# Minibinder design review: a phosphate transport regulator from Pseudomonadota

Target sequence: MVFGINLLPQDTKFFELLSLTSELSNTSVHLLKDLTIEEDRDNAYKLARDIENAKHKAKEVTYEITEKLSRTLITPFDHEDIHRLSRGLYKILKYCEKAQERLIAFQLRPFQNDFFKLTSNMVEASDVVHDMVKNLKKLKDTKPVHDKCALIHNIEANTDQLLNQLTIDLYHYENDFKQILIRKEMYALMESIVDRHRDVANVILEVVLKHS

Starting binder sequence: QFDFSSSSSSDREILLALLLIFDYFSFYNGDGSDKILDIFSEFLRNFFETGNLSSALNDFLDRLAALDEDDD

Predicted starting complex, target first:
């Protein structure tokens, strides 16, 4: 694989735009974790606004990627894969935005300690995937990429197990259905965020395999 | 806005059944779970905005049925 050797000037821009989208996604995941433990209402609103702004910026970057694809015949890898990465990363921001809306709109009782293992898994997955995207144009060997995909799949498996227990506890011990419904939505959003990171990692592996 | 703490016993049973249906579809449609989540989120929006459980539930079930039809 020789991305760097055959890279045209406009090809660097696609990697830059994907890296920027990934940075916004990674920032939003970290802000969402911070929001779930934030006790000060004014600071919570600031965190929520920062998540919203990151999504708005990522939408602009996604539009720029789409526009450049419509004008660029030869790209560093398949148009479809550039779209898949862009859309996968943007979905993460979309779900972080929905999660912050729920946290701000509803007075939820504090989350339990097992929930924070979930947000830690989410952040770890995000950090790994962001590193993969940042280094995408420099990737030469499939082994390191495969190892990072395996790590993400392990995080996903651990997340699924944790969510099963959290869901069981929610249904058995929570009596306020407003809390049940919104907390269940939050669990599903966190699971989807981890799953979207798995999807992005898998697309990166596919891209590297095609060019190795 | 509907007060969930004063909901009837049948409303609570219906909401619990819906959550179990959501969990079942999410488990067995792992690759398509984003679509299931979007449908659930739309149910919550409709239910909280209208207070009409029957209408929101019917829309939720209709959207789930449409997912099976797309799987030709």
């Amino acid at each position: 694989m020789v991305f760097g050797i055959n890279l045209l000037p406009q090809d660097t821009k696609f990697f830059e735009l994907l890296s920027l989208t990934s940075e916004l996604s990674n920032t939003s995941v970290h802000l969402l974790k911070d929001l779930t433990i934030e006790e000060d209402r004014d600071n919570a609103y600031k965190l929520a606004r920062d998540i919203e702004n990151a999504k708005h910026k990522a939408k602009e970057v996604t539009y720029e990627i789409t526009e450049k694809l419509s004008r660029t015949l030869i790209t560093p890898f398949d148009h479809e894969d550039i779209h898949r990465l862009s859309r996968g990363l943007y979905k993460i921001l979309k779900y972080c935005e929905k999660a912050q809306e729920r946290l701000i709109a509803f007075q939820l009782r504090p989350f339990q300690n097992d929930f924070f293992k979930l947000t830690s898994n989410m952040v770890e997955a995000s950090d790994v995937v962001h590193d993969m995207v940042k280094n995408l144009k420099k990737l030469k060997d499939t082994k390191p990429v495969h190892d990072k995909c395996a790590l993400i799949h392990n995080i996903e498996a651990n997340t699924d197990q944790l969510l099963n227990q959290l869901t069981i506890d929610l249904y058995h011990y929570e009596n306020d259905f407003k809390q049940i419904l919104i907390r269940k939505e939050m669990y599903a959003l966190m699971e989807s965020i981890v799953d979207r990171h798995r999807d992005v990692a898998n697309v990166i592996l596919e891209v590297v395999l095609k060019h190795s | 806005q509907f007060d969930f703490s004063s909901s009837s016993s049948s409303d609570r049973e219906i909401l619990l059944a819906l959550l179990l249906i959501f969990d079942y579809f999410s488990f067995y449609n792992g690759d398509g779970s984003d679509k299931i989540l979007d449908i659930f989120s739309e149910f919550l929006r409709n239910f909280f905005e209208t207070g009409n459980l029957s209408s929101a539930l019917n829309d939720f079930l209709d959207r789930l049925a449409a997912l099976d039809e797309d799987d030709d």

Every structure and binding outcome described here is a computational prediction, not a measurement.

## The two binder helices and their target contacts

As far as predicted binding goes, F47→V is detrimental relative to the starting design. Binder F47, in helix 2, only grazes target L181, yet the valine mutant cannot be placed reliably on the target. So slight a contact does not explain the loss, and the starting design remains the current lead.

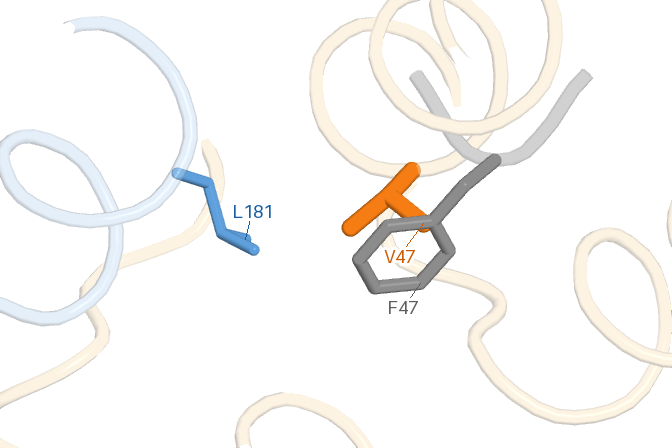
F47→V beside target L181, with the old side chain gray, the new one orange and target residues blue. These views use one predicted model apiece and draw its polar contacts as dashes; the text goes by what most predictions agree on, which may be fewer bonds.

The mutant with F4→Y and D23→S shows a loss in predicted affinity. Binder F4, in a loop, lies against target F177, K178 and L181, while D23 in helix 1 hydrogen-bonds to target Y171 and forms a salt bridge with K184. The mutant's placement is uncertain. Serine cannot keep the salt bridge, and tyrosine adds a hydroxyl to a largely nonpolar contact, so either could be responsible.

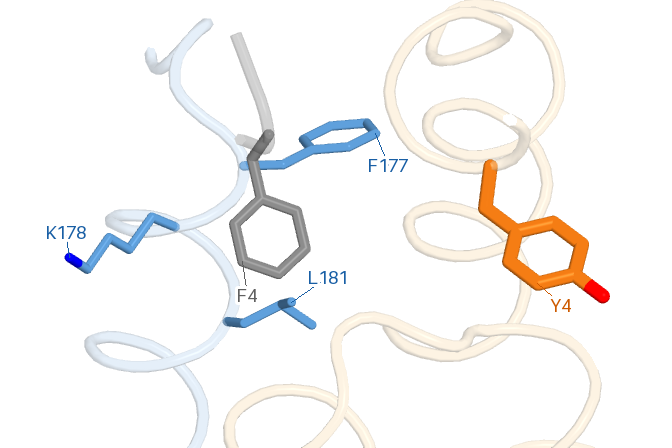
F4→Y overlaid on the earlier design's pose, with target F177, K178 and L181.

The computed binding call for L20→F with S41→L is a loss. Binder L20 has no consistent partner, but S41 in helix 2 touches target K98 and hydrogen-bonds to E185. Leucine is bulkier and cannot make that bond, which may be why no dependable binding mode emerges, though L20→F could contribute.

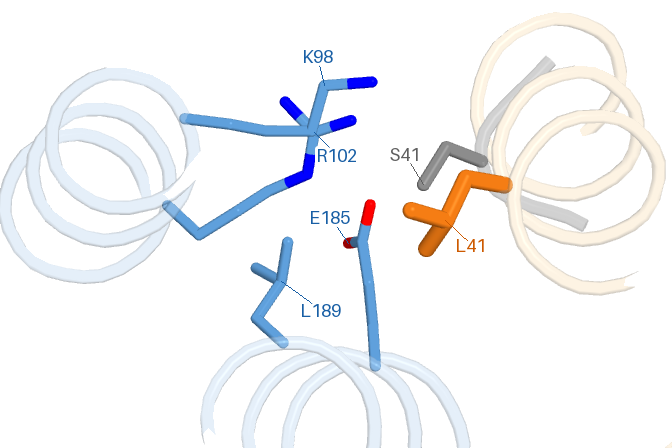
S41→L overlaid on the earlier design's pose, with target K98, R102, E185 and L189.

When R12→I, D34→H, L37→H and F47→W are applied, binding is expected to weaken. Binder R12 rests against target F177. In helix 2, D34 forms salt bridges with target K91 and R196, hydrogen-bonds to S192 and touches Y95, while L37 sits against target Y95, A188 and L189. The histidines remove a negative charge and make a hydrophobic contact more polar. Both are plausible costs, but the model finds no settled pose and no mutation is isolated.

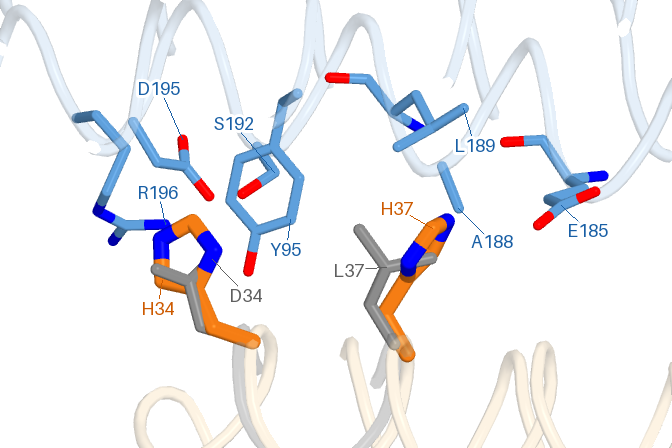
D34→H and L37→H overlaid on the earlier design's pose, with target Y95, E185, A188, L189, S192, D195 and R196.

Together, R12→M, L15→K, D23→E and D34→E appear to impair modelled binding, and the mutant's position is unresolved. Lysine brings charge to where binder L15 meets the ring of target F177, also the partner of R12. The glutamates keep their charge but are longer, which may spoil the geometry of the aspartates' salt bridges.

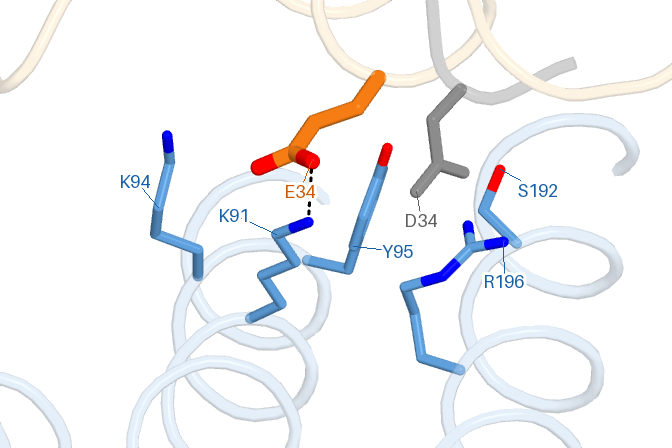
D34→E with target K91, K94, Y95, S192 and R196.

The mutant combining D34→V, L37→I, D38→V and F48→Y may well bind less tightly than the current lead, according to the prediction. Valine cannot replace binder D34's salt bridges, whereas D38 only brushes target Y95. Isoleucine reshapes the contact at 37, and tyrosine adds polarity where binder F48 meets target F106 and I182. Without a trustworthy pose, these effects cannot be separated.

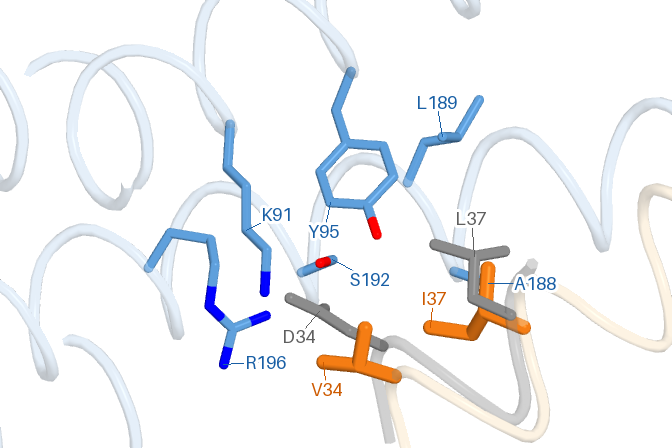
D34→V and L37→I overlaid on the earlier design's pose, with target K91, Y95, A188, L189, S192 and R196.

## Around target F177, L181 and E185

For predicted binding, L15→A is beneficial. Binder L15 touches target F177, while the smaller alanine reaches both F177 and L181. Nearby, binder D11 gains contact with F177, and R12 gains hydrogen bonds to the backbone of target Y171 and E174. Removing bulk probably lets helix 1 settle closer. This mutant becomes the current lead.

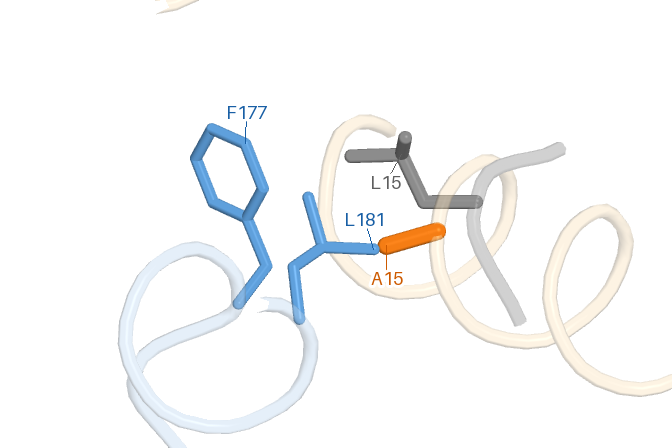
L15→A with target F177 and L181.

Set against the current lead, F47→L shows a large loss in computed affinity. Binder F47 now lies against target F177, K178 and L181. Leucine is also hydrophobic but may not span that surface as the ring does, and the mutant has no reliable placement.

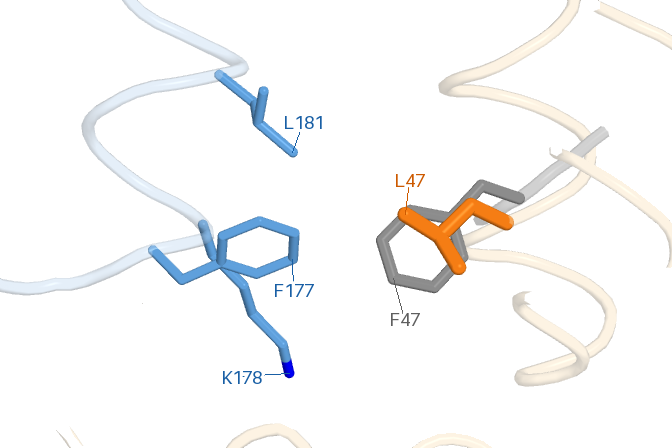
F47→L with target F177, K178 and L181.

The predicted binding call for S41→R is a large loss. Binder S41 still touches target K98 and hydrogen-bonds to E185, while the arginine mutant's pose is uncertain. Arginine could in principle pair with E185, but its length and its charge beside K98 may outweigh that.

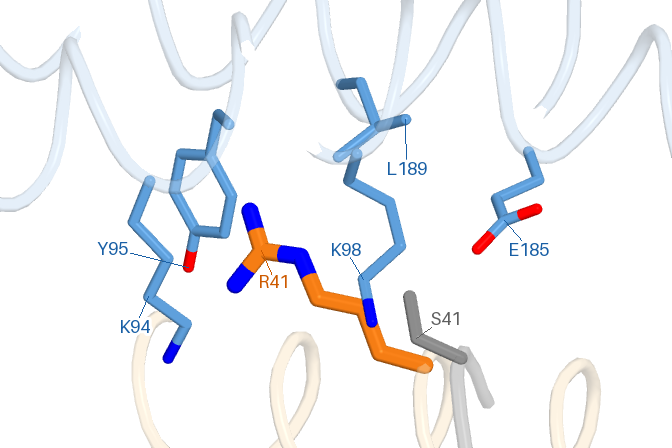
S41→R overlaid on the earlier design's pose, with target K94, Y95, K98, E185 and L189.

With L19→V applied, binding is expected to strengthen. Binder L19, in helix 1, contacts target Y171, I180, L181 and K184, and valine retains only K184. Elsewhere, binder A15 gains target I180, L18 gains L181, and D34 gains a hydrogen bond to Y95. Binder D23 loses its bond to target Y171, and F47 loses L181. The shorter side chain seems to let its neighbors fit better. The mutation joins the current lead.

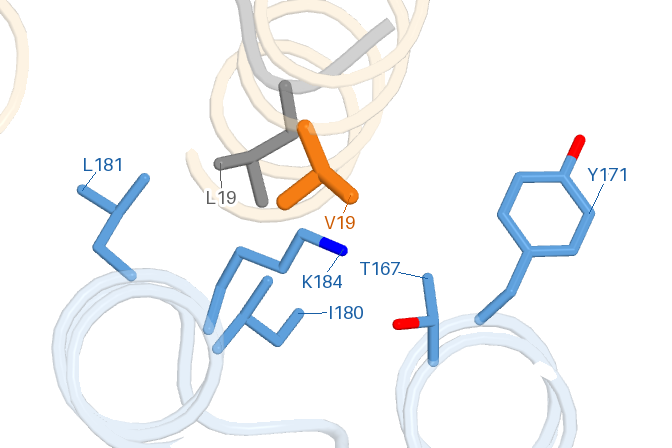
L19→V with target T167, Y171, I180, L181 and K184.

## Helix 2 and the target's charged residues

F40→Y with R45→D appears to improve modelled binding. Binder F40 lies against target L181 and E185, and tyrosine keeps the E185 contact while hydrogen-bonding to the L181 backbone. Binder R45 only skims the like-charged target R102, whereas aspartate forms salt bridges with K98 and R102, despite lying near target E101. Binder D38 also gains a salt bridge with target K94, while S41 loses K98. Both mutations make chemical sense, but their shares of the gain are unknown. Both enter the current lead.

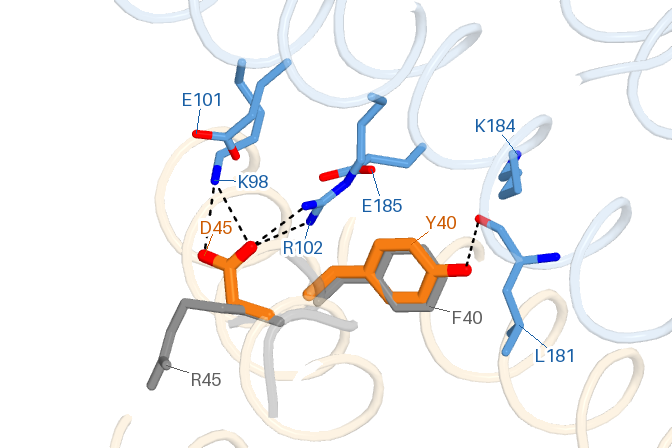
F40→Y and R45→D with target K98, E101, R102, L181, K184 and E185.

Taken alone on this new lead, S41→R is predicted to bind far less tightly. Binder S41 has a hydrogen bond to target E185 and a backbone hydrogen bond with R102. Arginine instead pairs with target E101 and presses against the positive R102. The binder shifts, D34 loses its bond to target S192, and D38 loses its links to target K94 and Y95. One new salt bridge apparently cannot repay that disruption.

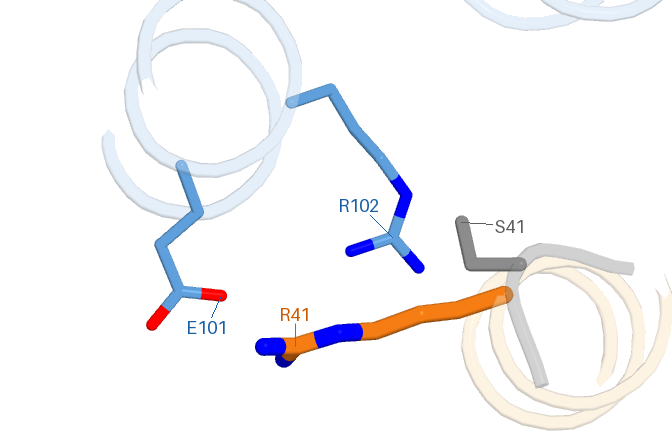
S41→R with the old binder overlaid on the new pose, beside target E101 and R102.

## Helix 1 and the flanking contacts

As far as predicted binding goes, the combination of A15→V, L16→M, V19→S and F48→Y is strongly detrimental. Binder V15 keeps alanine's partners, target F177, I180 and L181. M16 and S19 both retain target Y171 but lose I180 and K184, respectively, and Y48 holds target F106 while losing K178 and I182. Binder R12 gains target I180 and F47 regains L181, but L18 loses L181. Thinner nonpolar packing is a likely cause, though no single mutation can be blamed.

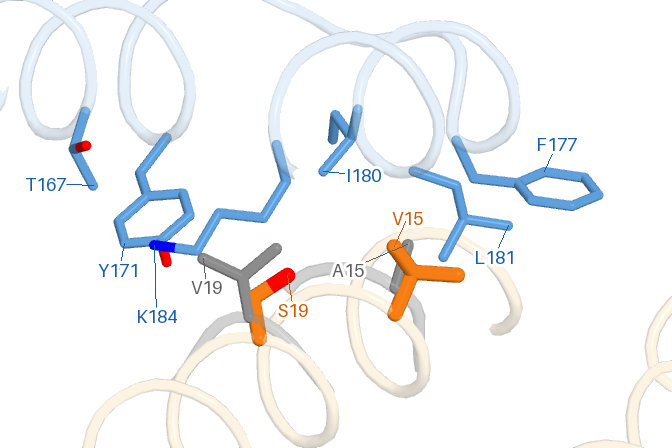
A15→V and V19→S with target T167, Y171, F177, I180, L181 and K184.

The mutant with R12→K, L16→F, D34→Y and L44→E shows a large loss in computed affinity. Lysine offers fewer hydrogen-bond donors than binder R12, and phenylalanine enlarges the side chain facing target Y171 and I180. Tyrosine removes the charge paired with target K91 and R196. Glutamate puts an acid where binder L44 meets target L181 and the acidic E185. Any of these could explain why the mutant finds no clear position.

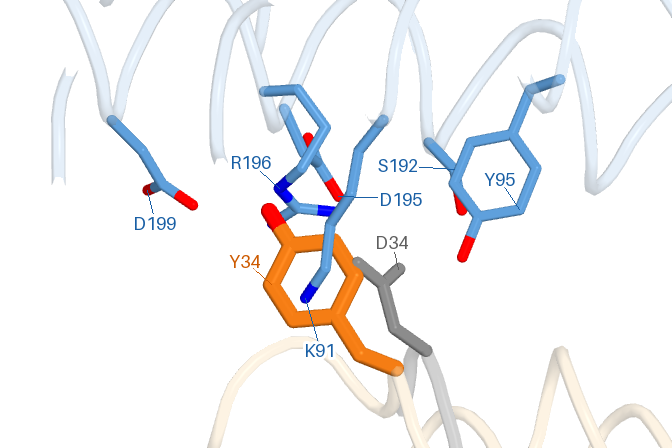
D34→Y overlaid on the earlier design's pose, with target K91, Y95, S192, D195, R196 and D199.

The predicted binding call for L18→A, Y28→K, F47→V and N58→R together is a gain. Binder positions 18 and 47 go from resting against target L181 and F177, respectively, to merely grazing them. Positions 28 and 58 have no consistent target partner before or after. Binder Y40 gains target K184, while D34 loses its bond to S192 and D38 its salt bridge with K94. These contacts do not explain the gain. F47→V is unfavorable by itself in the starting design, so its effect may depend on context, or the other mutations may outweigh it. All four are kept.

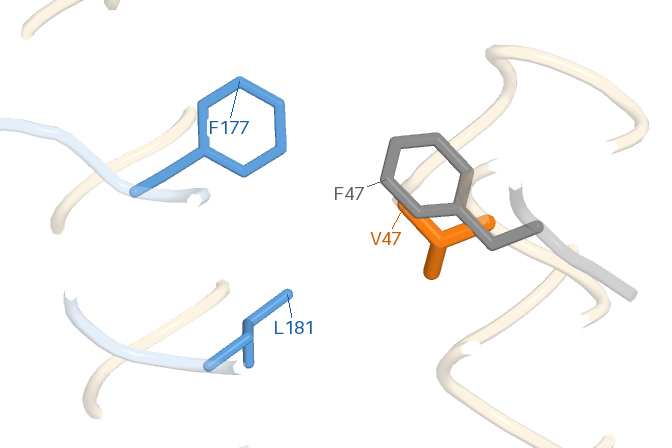
F47→V with target F177 and L181.

## The overall best design

This last mutant is the best, carrying L15→A, L18→A, L19→V, Y28→K, F40→Y, R45→D, F47→V and N58→R. It is predicted to bind far better than the starting design, with a confidently modelled interface.

Final binder sequence: QFDFSSSSSSDREIALAAVLIFDYFSFKNGDGSDKILDIYSEFLDNVFETGNLSSALRDFLDRLAALDEDDD

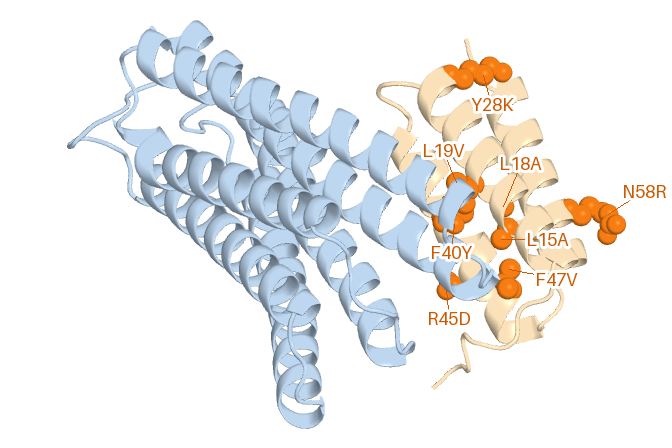
The final complex, with the target pale blue, the binder pale orange and side chains that differ from the start as orange spheres.

## What this target wants from a binder

The predictions favor compact nonpolar side chains where helix 1 meets target Y171, F177, I180, L181 and K184. Alanine at binder 15 and valine at 19 each improve on leucine in isolation. Beside them, the best design keeps L16 for packing, R12 for hydrogen bonds to the target backbone, and D23 for its salt bridge with target K184.

On helix 2, they favor hydrophobic L37, L44 and F48 against the surface running from target A188 and L189 through L181 to I182 and F106. Aspartates at binder 34 and 45 complement the target's K91/R196 and K98/R102 pairs, and tyrosine at 40 adds a bond to the target L181 backbone. Support for these choices comes only from combined mutations. Binder 41 appears to need a small polar residue, such as serine, facing target E185.

The clearest thing to avoid is arginine at 41, which is predicted to hurt badly in two backgrounds. Replacing D34, or adding polarity at 37, 44 or 48, also accompanies predicted losses every time, though always alongside other mutations. Shrinking F47 calls for caution, since it is unfavorable on its own and is carried forward only as part of a combination.